A tyrosine on a β-strand sat at the centre of the binding site on this target, a polyketide cyclase/dehydrase/lipid transport protein from Micromonospora. All structures and outcomes here were computed, not measured.

Target sequence: MEVRGRWWNGSWGRMARRDIWLLSDGRLWKVRGRHGGDGGLQVSYDFTDEGSARKMVDRMMKTSAGTWRDLTEAVQQEANRRRAH

Starting minibinder, 81 residues: MEKLKLVDSMYVPFDYGFDIDKVILAILKRYGSKTATVPFDGDSIDLYNFKVRIGDKTFKVVVTDVKKKGATVKVYEVLEQ

Predicted starting complex, target first:
Amino acid sequence: MEVRGRWWNGSWGRMARRDIWLLSDGRLWKVRGRHGGDGGLQVSYDFTDEGSARKMVDRMMKTSAGTWRDLTEAVQQEANRRRAH
Amino acid sequence: MEKLKLVDSMYVPFDYGFDIDKVILAILKRYGSKTATVPFDGDSIDLYNFKVRIGDKTFKVVVTDVKKKGATVKVYEVLEQ
Repeated sequence: MEVRGRWWNGSWGRMARRDIWLLSDGRLWKVRGRHGGDGGLQVSYDFTDEGSARKMVDRMMKTSAGTWRDLTEAVQQEANRRRAH
Repeated sequence: MEKLKLVDSMYVPFDYGFDIDKVILAILKRYGSKTATVPFDGDSIDLYNFKVRIGDKTFKVVVTDVKKKGATVKVYEVLEQ
């Protein structure tokens, strides 16, 4: 699956850090949340349409403190670099 | 049909109103697990009545008595596949 969205709430540490991934292979969509940074608790939600998946991303951001930072372009650029050799 | 066994009942507090992630995180912490998946079930996720897979087990989660500061969460183990 490819990364279609990637966000971080700008907070650090196990208590406050939240990360969100939006993933898709063109047919299936997955929203992954991680609470507490590396090694933290992960919750994934499966969807069959982009709209429903993006609504879940929005819901997760609205229920979390912090300033959400969009890392999508950086992650996509890194992925493109790997494919280019 | 599914055969369900009630395995837990807990109060889950919220900071900013209903938060399905906090519900699932509370279950993960109680179960001592790191990862949960809410599988696709043919339609939009019912935020108050959903399945979650943790390890090799599937649970049905029912959220009731929803108030501003928290909700009652009942967890059922799915005994038939």

That tyrosine, target Tyr45, touched binder Ile20, Asp21 and Ile24 from the first helix, Val38 from the second strand and Ile45 from a loop. Binder Lys34, Ala36 and Val38 paired backbone to backbone with target Gln42, Ser44 and Asp46. Every change was made to the best binder so far, called the incumbent.

## Design 1: Leu28Phe and Phe40Lys

Leu28Phe in the first helix and Phe40Lys in a loop were together predicted to be strongly deleterious. Binder Phe40 had rested against target Asp46, Phe47 and Thr48, while Leu28 only grazed the target strand. No reliable pose emerged, so lost aromatic packing could not be separated from possible crowding at the helix.

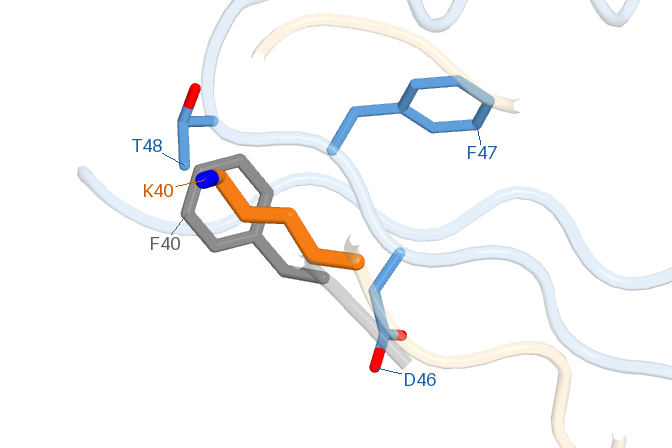
Phe40Lys near target Asp46, Phe47 and Thr48, with the old side chain gray, the new one orange and target residues blue. In every panel, a dashed line is a polar contact in that particular model; some don't hold up in repeat predictions, and the text doesn't count them.

## Design 2: Phe40Asp

Phe40Asp alone scored below the incumbent. The aspartate still reached target Asp46 and Phe47 but lost Thr48. A small carboxylate was probably a poor substitute for a ring beside an aromatic residue and another acid.

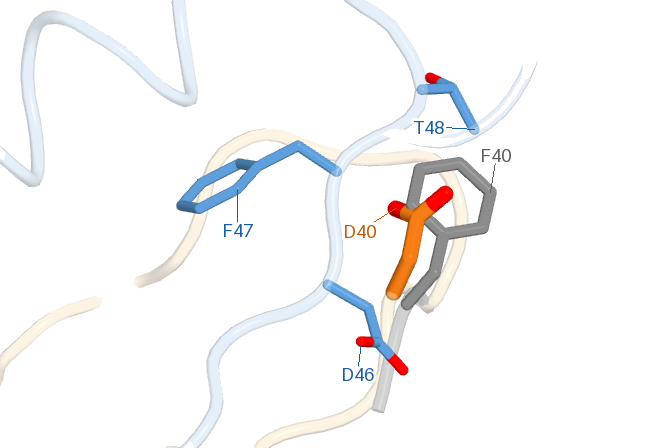
Phe40Asp with target Asp46, Phe47 and Thr48.

## Design 3: Asp19Leu and Ile24Thr

With Asp19Leu in a loop and Ile24Thr in the helix, predicted affinity decreased sharply. Leu19 let go of target Thr63, and Thr24 kept target Val43 but lost Tyr45. Binder Phe18 gained target Met56, while binder Leu47 left target Arg59. A hydroxyl in a nonpolar patch may have been costly, though neither change was isolated.

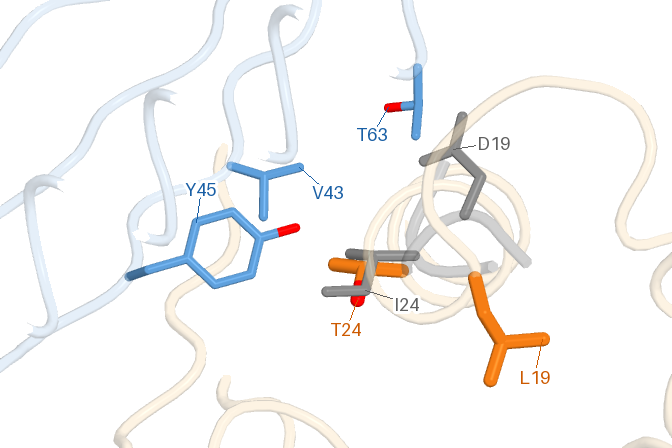
Ile24Thr and Asp19Leu with target Val43, Tyr45 and Thr63.

## Design 4: Asp21His and Leu25Glu

The helix changes Asp21His and Leu25Glu were predicted to be beneficial, and both were carried forward. His21 preserved the hydrogen bond to target Tyr45, while its packing moved from Tyr45 and Met60 to target Gly33, His35 and Val43. Glu25 kept target Leu41 but not His35, and binder Leu28 settled against that same leucine. The imidazole plausibly covered more surface while remaining a hydrogen-bond partner, but the gain belonged to the pair.

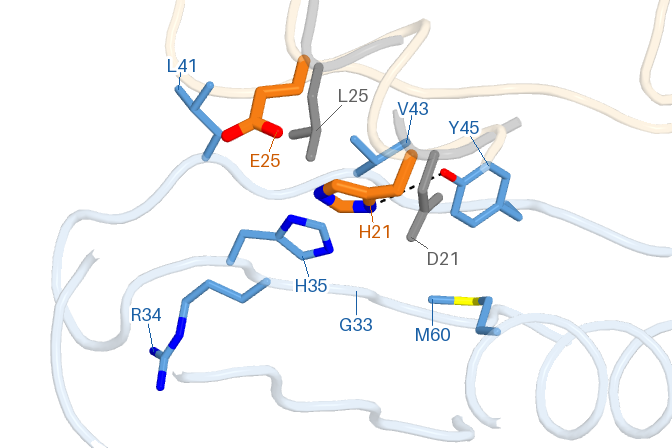
Asp21His and Leu25Glu with target Gly33, His35, Leu41, Val43, Tyr45 and Met60.

## Design 5: Ile45Val

The loop change Ile45Val was predicted to be neutral and was not kept. Either side chain lay against target Phe47, suggesting that the extra carbon of isoleucine contributed little.

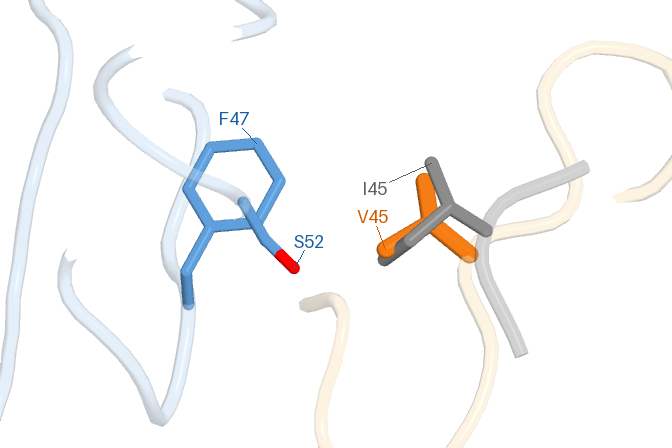
Ile45Val with target Phe47 and Ser52.

## Design 6: Ile20Leu and Lys34Val

Ile20Leu with Lys34Val scored far below the incumbent. In the helix, Ile20 had touched target Tyr45. In a loop, Lys34 had hydrogen-bonded to the backbone of target Gly39 and Gln42 and leaned on Leu41. Altered side-chain branching might have disturbed either site, but the new complex was too uncertain to tell.

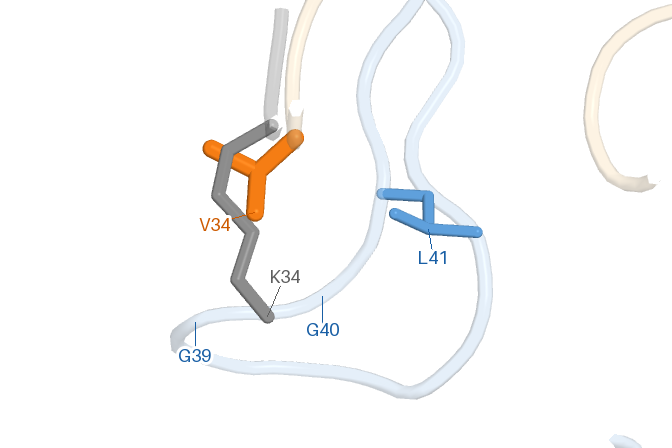
Lys34Val with target Gly39, Gly40 and Leu41.

## Design 7: Glu25Val

Glu25Val left predicted affinity about the same, and the incumbent stayed. Glutamate had packed against target Leu41, whereas valine only brushed it and His35. Binder Lys22 also no longer sat near the like charge of target Arg18, so a small loss and a small relief may have cancelled.

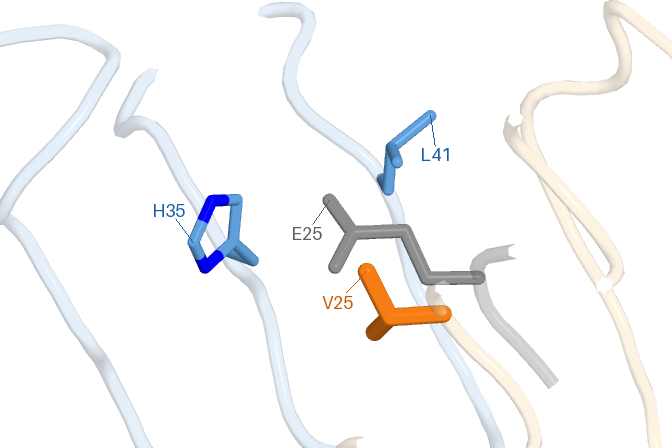
Glu25Val with target His35 and Leu41.

## Design 8: Asp19Asn, Ile24Val, Glu25Lys and Lys34Met

Together, Asp19Asn, Ile24Val, Glu25Lys and Lys34Met were predicted to be neutral and were not adopted. Asn19 added a hydrogen bond to target Thr63, and Val24 retained target Val43 and Tyr45. Lys25 hydrogen-bonded to target His35 but brought positive charge near Arg18. Met34 kept the backbone pairing with target Gln42 and lost the bond to Gly39. These gains and losses may have offset one another.

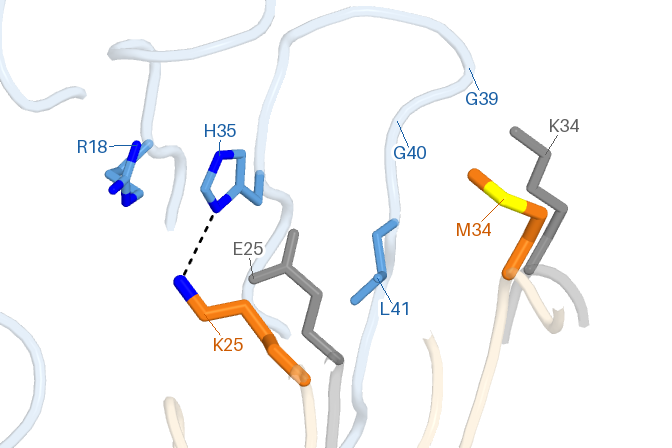
Lys34Met and Glu25Lys with target Arg18, His35, Gly39, Gly40 and Leu41.

## Design 9: Tyr16Ser, Lys34Asn, Phe40Asn and Leu47Gln

Predicted affinity decreased greatly with the loop changes Tyr16Ser, Lys34Asn, Phe40Asn and Leu47Gln. Previously Tyr16 had covered target Thr63 through Ala65, Phe40 had met target Tyr45 and Phe47, and Leu47 had touched target Arg59. The polar replacements probably removed too much packing, although the binder could not be placed reliably.

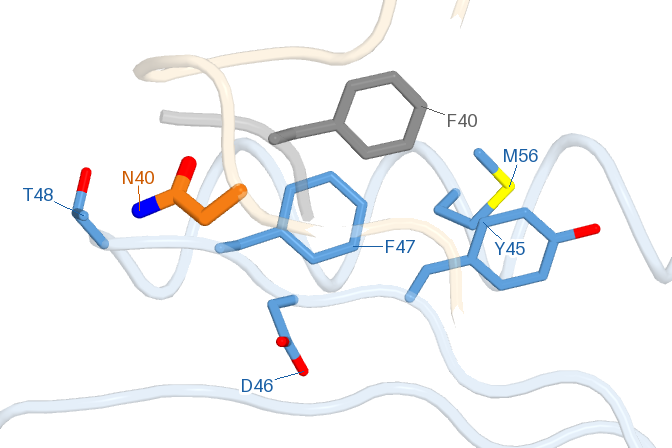
Phe40Asn with target Tyr45, Asp46, Phe47, Thr48 and Met56.

## Design 10: Ile24Val

On its own, Ile24Val scored above the incumbent and replaced it. Valine touched target Val43 and Tyr45 just as isoleucine had, but its neighbours gained contacts: Asp19 hydrogen-bonded to target Thr63, Ile20 reached target Met56, and His21 packed against target Tyr45. The smaller side chain may have let the helix seat more closely, a benefit perhaps masked by the other changes in design 8.

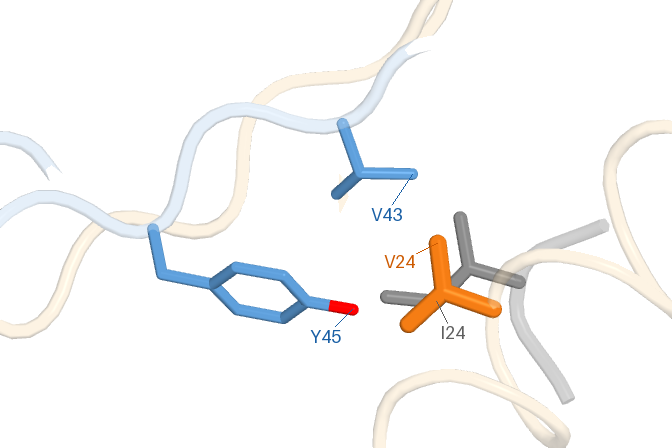
Ile24Val with target Val43 and Tyr45.

## Design 11: Pro39Thr

Pro39Thr, in the second strand, was predicted to be strongly deleterious. Threonine made fuller contact with target Asp46 than proline had, but binder Phe40 lost its backbone hydrogen bond to that residue, and binder His21 and Val24 stopped packing against target Tyr45. New contacts with target Met56 and Ser52 did not compensate. Proline's rigidity probably held the strand in a shape that suited the wider interface.

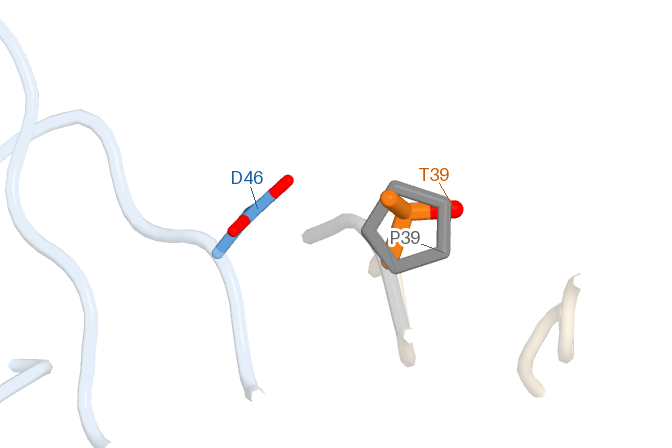
Pro39Thr with target Asp46.

## Design 12: Tyr16Phe, His21Thr, Val24Ile and Thr37Tyr

Combining Tyr16Phe, His21Thr, Val24Ile and Thr37Tyr decreased predicted affinity. Binder Phe16 and Ile24 kept their predecessors' partners, and Tyr37 lay against target Ser44. Thr21 still hydrogen-bonded to target Tyr45 but gave up histidine's packing there and on target Gly33, Val43 and Met60. That loss and the reversal of design 10 were both plausible causes.

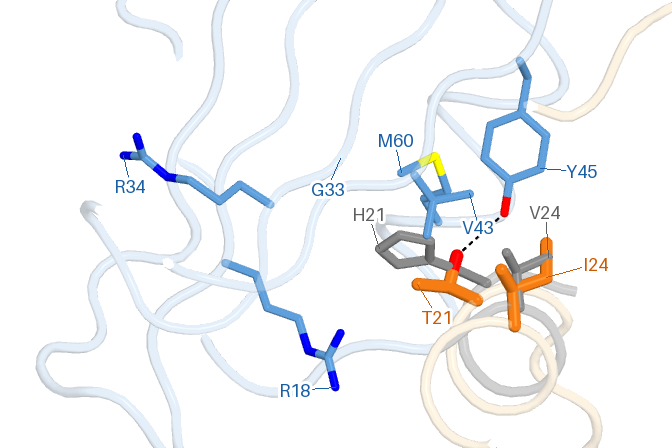
His21Thr and Val24Ile with target Gly33, Val43, Tyr45 and Met60.

## Design 13: Lys5Glu, Asp19Asn, His21Gln and Glu25Ala

Lys5Glu, Asp19Asn, His21Gln and Glu25Ala scored about level with the incumbent and were dropped. Binder position 5 lay off the interface, and Asn19 bonded to the backbone of target Thr63. Gln21 retained only target Met60, while Ala25 gave up a salt bridge to target Arg18 and a hydrogen bond to His35. Binder Ala36 gained target Val43, but the contacts did not explain why those losses cost so little.

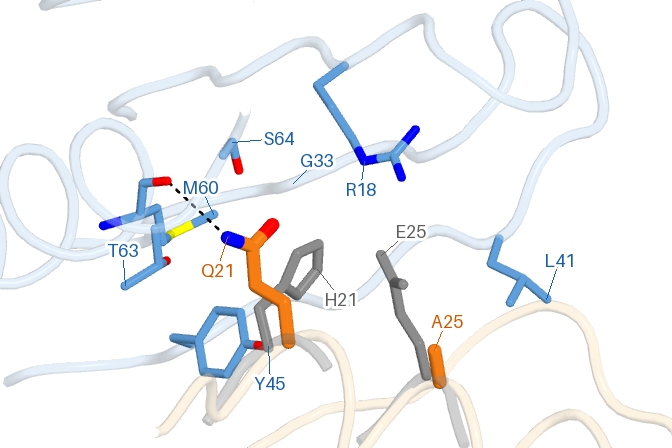
His21Gln and Glu25Ala with target Arg18, Gly33, Leu41, Tyr45 and Met60.

## Design 14: Lys34Ser and Asp41Lys

The loop changes Lys34Ser and Asp41Lys were predicted to be deleterious. Ser34 maintained the backbone pairing with target Gln42, and binder residue 41 only skimmed target Thr48 before and after. The contacts offered no explanation.

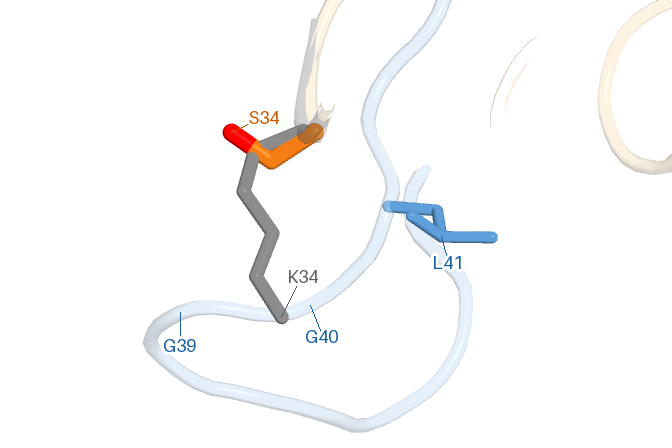
Lys34Ser with target Gly39, Gly40 and Leu41.

## Design 15: Thr37Lys and Val38His

Thr37Lys and Val38His, both in the second strand, scored far below the incumbent. Thr37 had hardly engaged the target, whereas Val38 had paired with target Ser44 and Asp46 and pressed against Tyr45. A larger, polar histidine may have disrupted this junction, but there was no trustworthy pose to confirm it.

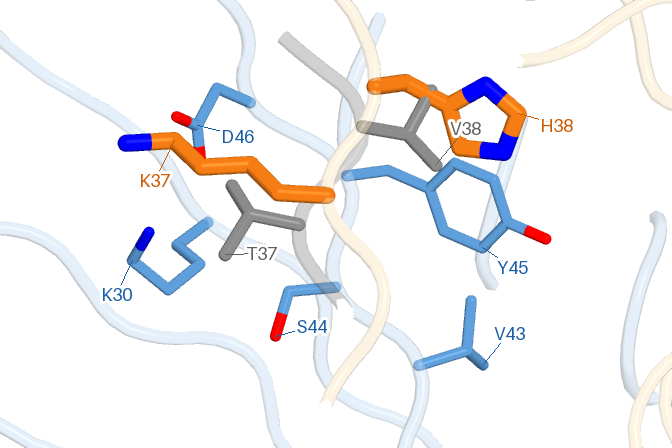
Val38His and Thr37Lys with target Val43, Ser44, Tyr45 and Asp46.

## Design 16: Ser33Ala

Ser33Ala was predicted to be neutral, so serine stayed. Either residue made only glancing contact with target Leu41, and this loop hydroxyl appeared dispensable.

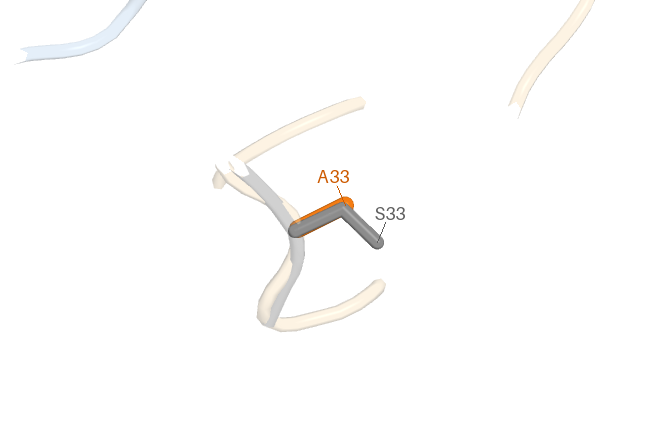
Ser33Ala, with no target residue close enough to draw.

## Design 17: Phe18His, Lys34Ile, Pro39Asn and Phe40Arg

With Phe18His, Lys34Ile, Pro39Asn and Phe40Arg, predicted affinity decreased steeply. No dependable complex was obtained. Binder Phe18 had been marginal at target Thr63, but the other changes fell at both ends of the paired strand. Losing the proline and the ring against target Tyr45 and Phe47 probably contributed, in line with designs 11 and 2.

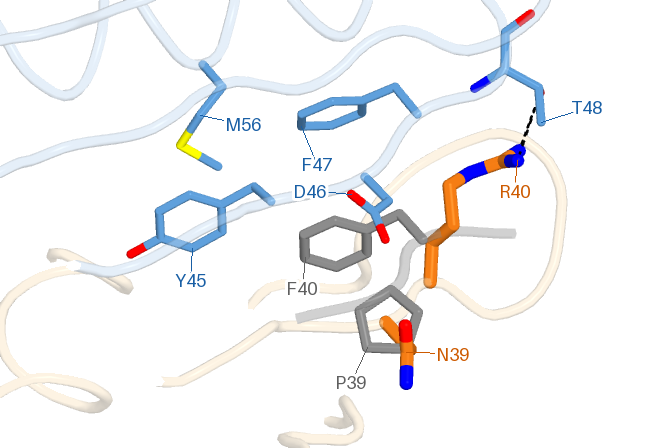
Phe40Arg and Pro39Asn with target Tyr45, Asp46, Phe47, Thr48 and Met56.

## Design 18: Met10Phe, Lys22Ala, Lys29Arg and Ser44Lys

Met10Phe, Lys22Ala, Lys29Arg and Ser44Lys increased predicted affinity, and all were kept. In the helix, Ala22 removed a positive charge near target Arg18, and Arg29 lay against target Leu41 as lysine had. Binder positions 10 and 44 made no lasting target contact in either form, and Asp19 lost its hydrogen bond to target Thr63. Reduced repulsion was a plausible reason for the gain, but Lys22Ala was never tested alone.

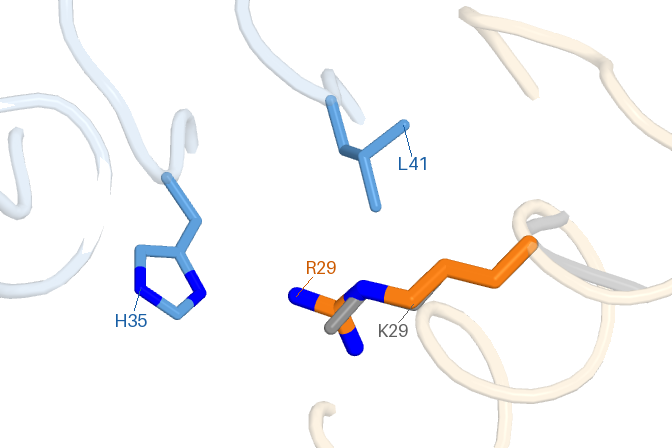
Lys29Arg with target His35 and Leu41.

## The final design

Design 18 was the best overall, scoring far above the start with a confidently predicted interface. It carried Met10Phe, Asp21His, Lys22Ala, Ile24Val, Leu25Glu, Lys29Arg and Ser44Lys.

Final sequence: MEKLKLVDSFYVPFDYGFDIHAVVEAILRRYGSKTATVPFDGDKIDLYNFKVRIGDKTFKVVVTDVKKKGATVKVYEVLEQ

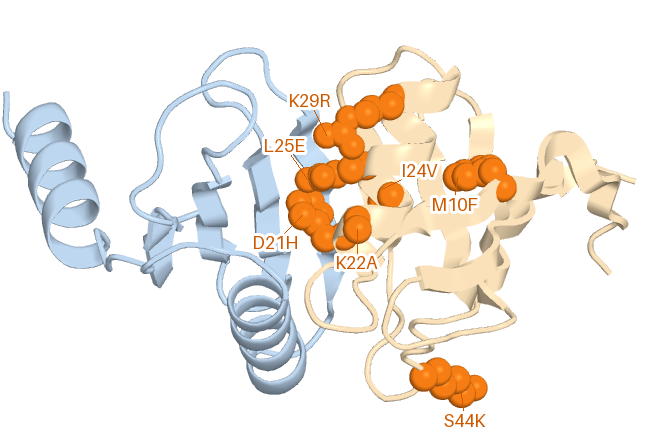
The whole final complex, with the target pale blue, the binder pale orange and side chains that differ from the start as orange spheres.

## What the target wanted

The predictions favored a binder that paired its backbone at positions 34, 36, 38 and 40 with target Gln42, Ser44 and Asp46 while surrounding target Tyr45 with mostly nonpolar side chains. Single changes gave the clearest support, favoring binder Val24 over isoleucine, a rigid Pro39 over threonine and an aromatic Phe40 over aspartate. The case for keeping binder Ile20, Lys34, Val38, Leu47 and a ring at 16 rested only on combined changes.

On the binder helix, the predictions favored His21 with Glu25, though both could be replaced without a clear penalty, and possibly an uncharged residue at 22 near target Arg18. Binder positions 33 and 45 tolerated conservative changes. The changes to avoid, on these predictions, were polar or charged residues at 40, loss of the proline at 39 and, less certainly, polar side chains at 24 or 38.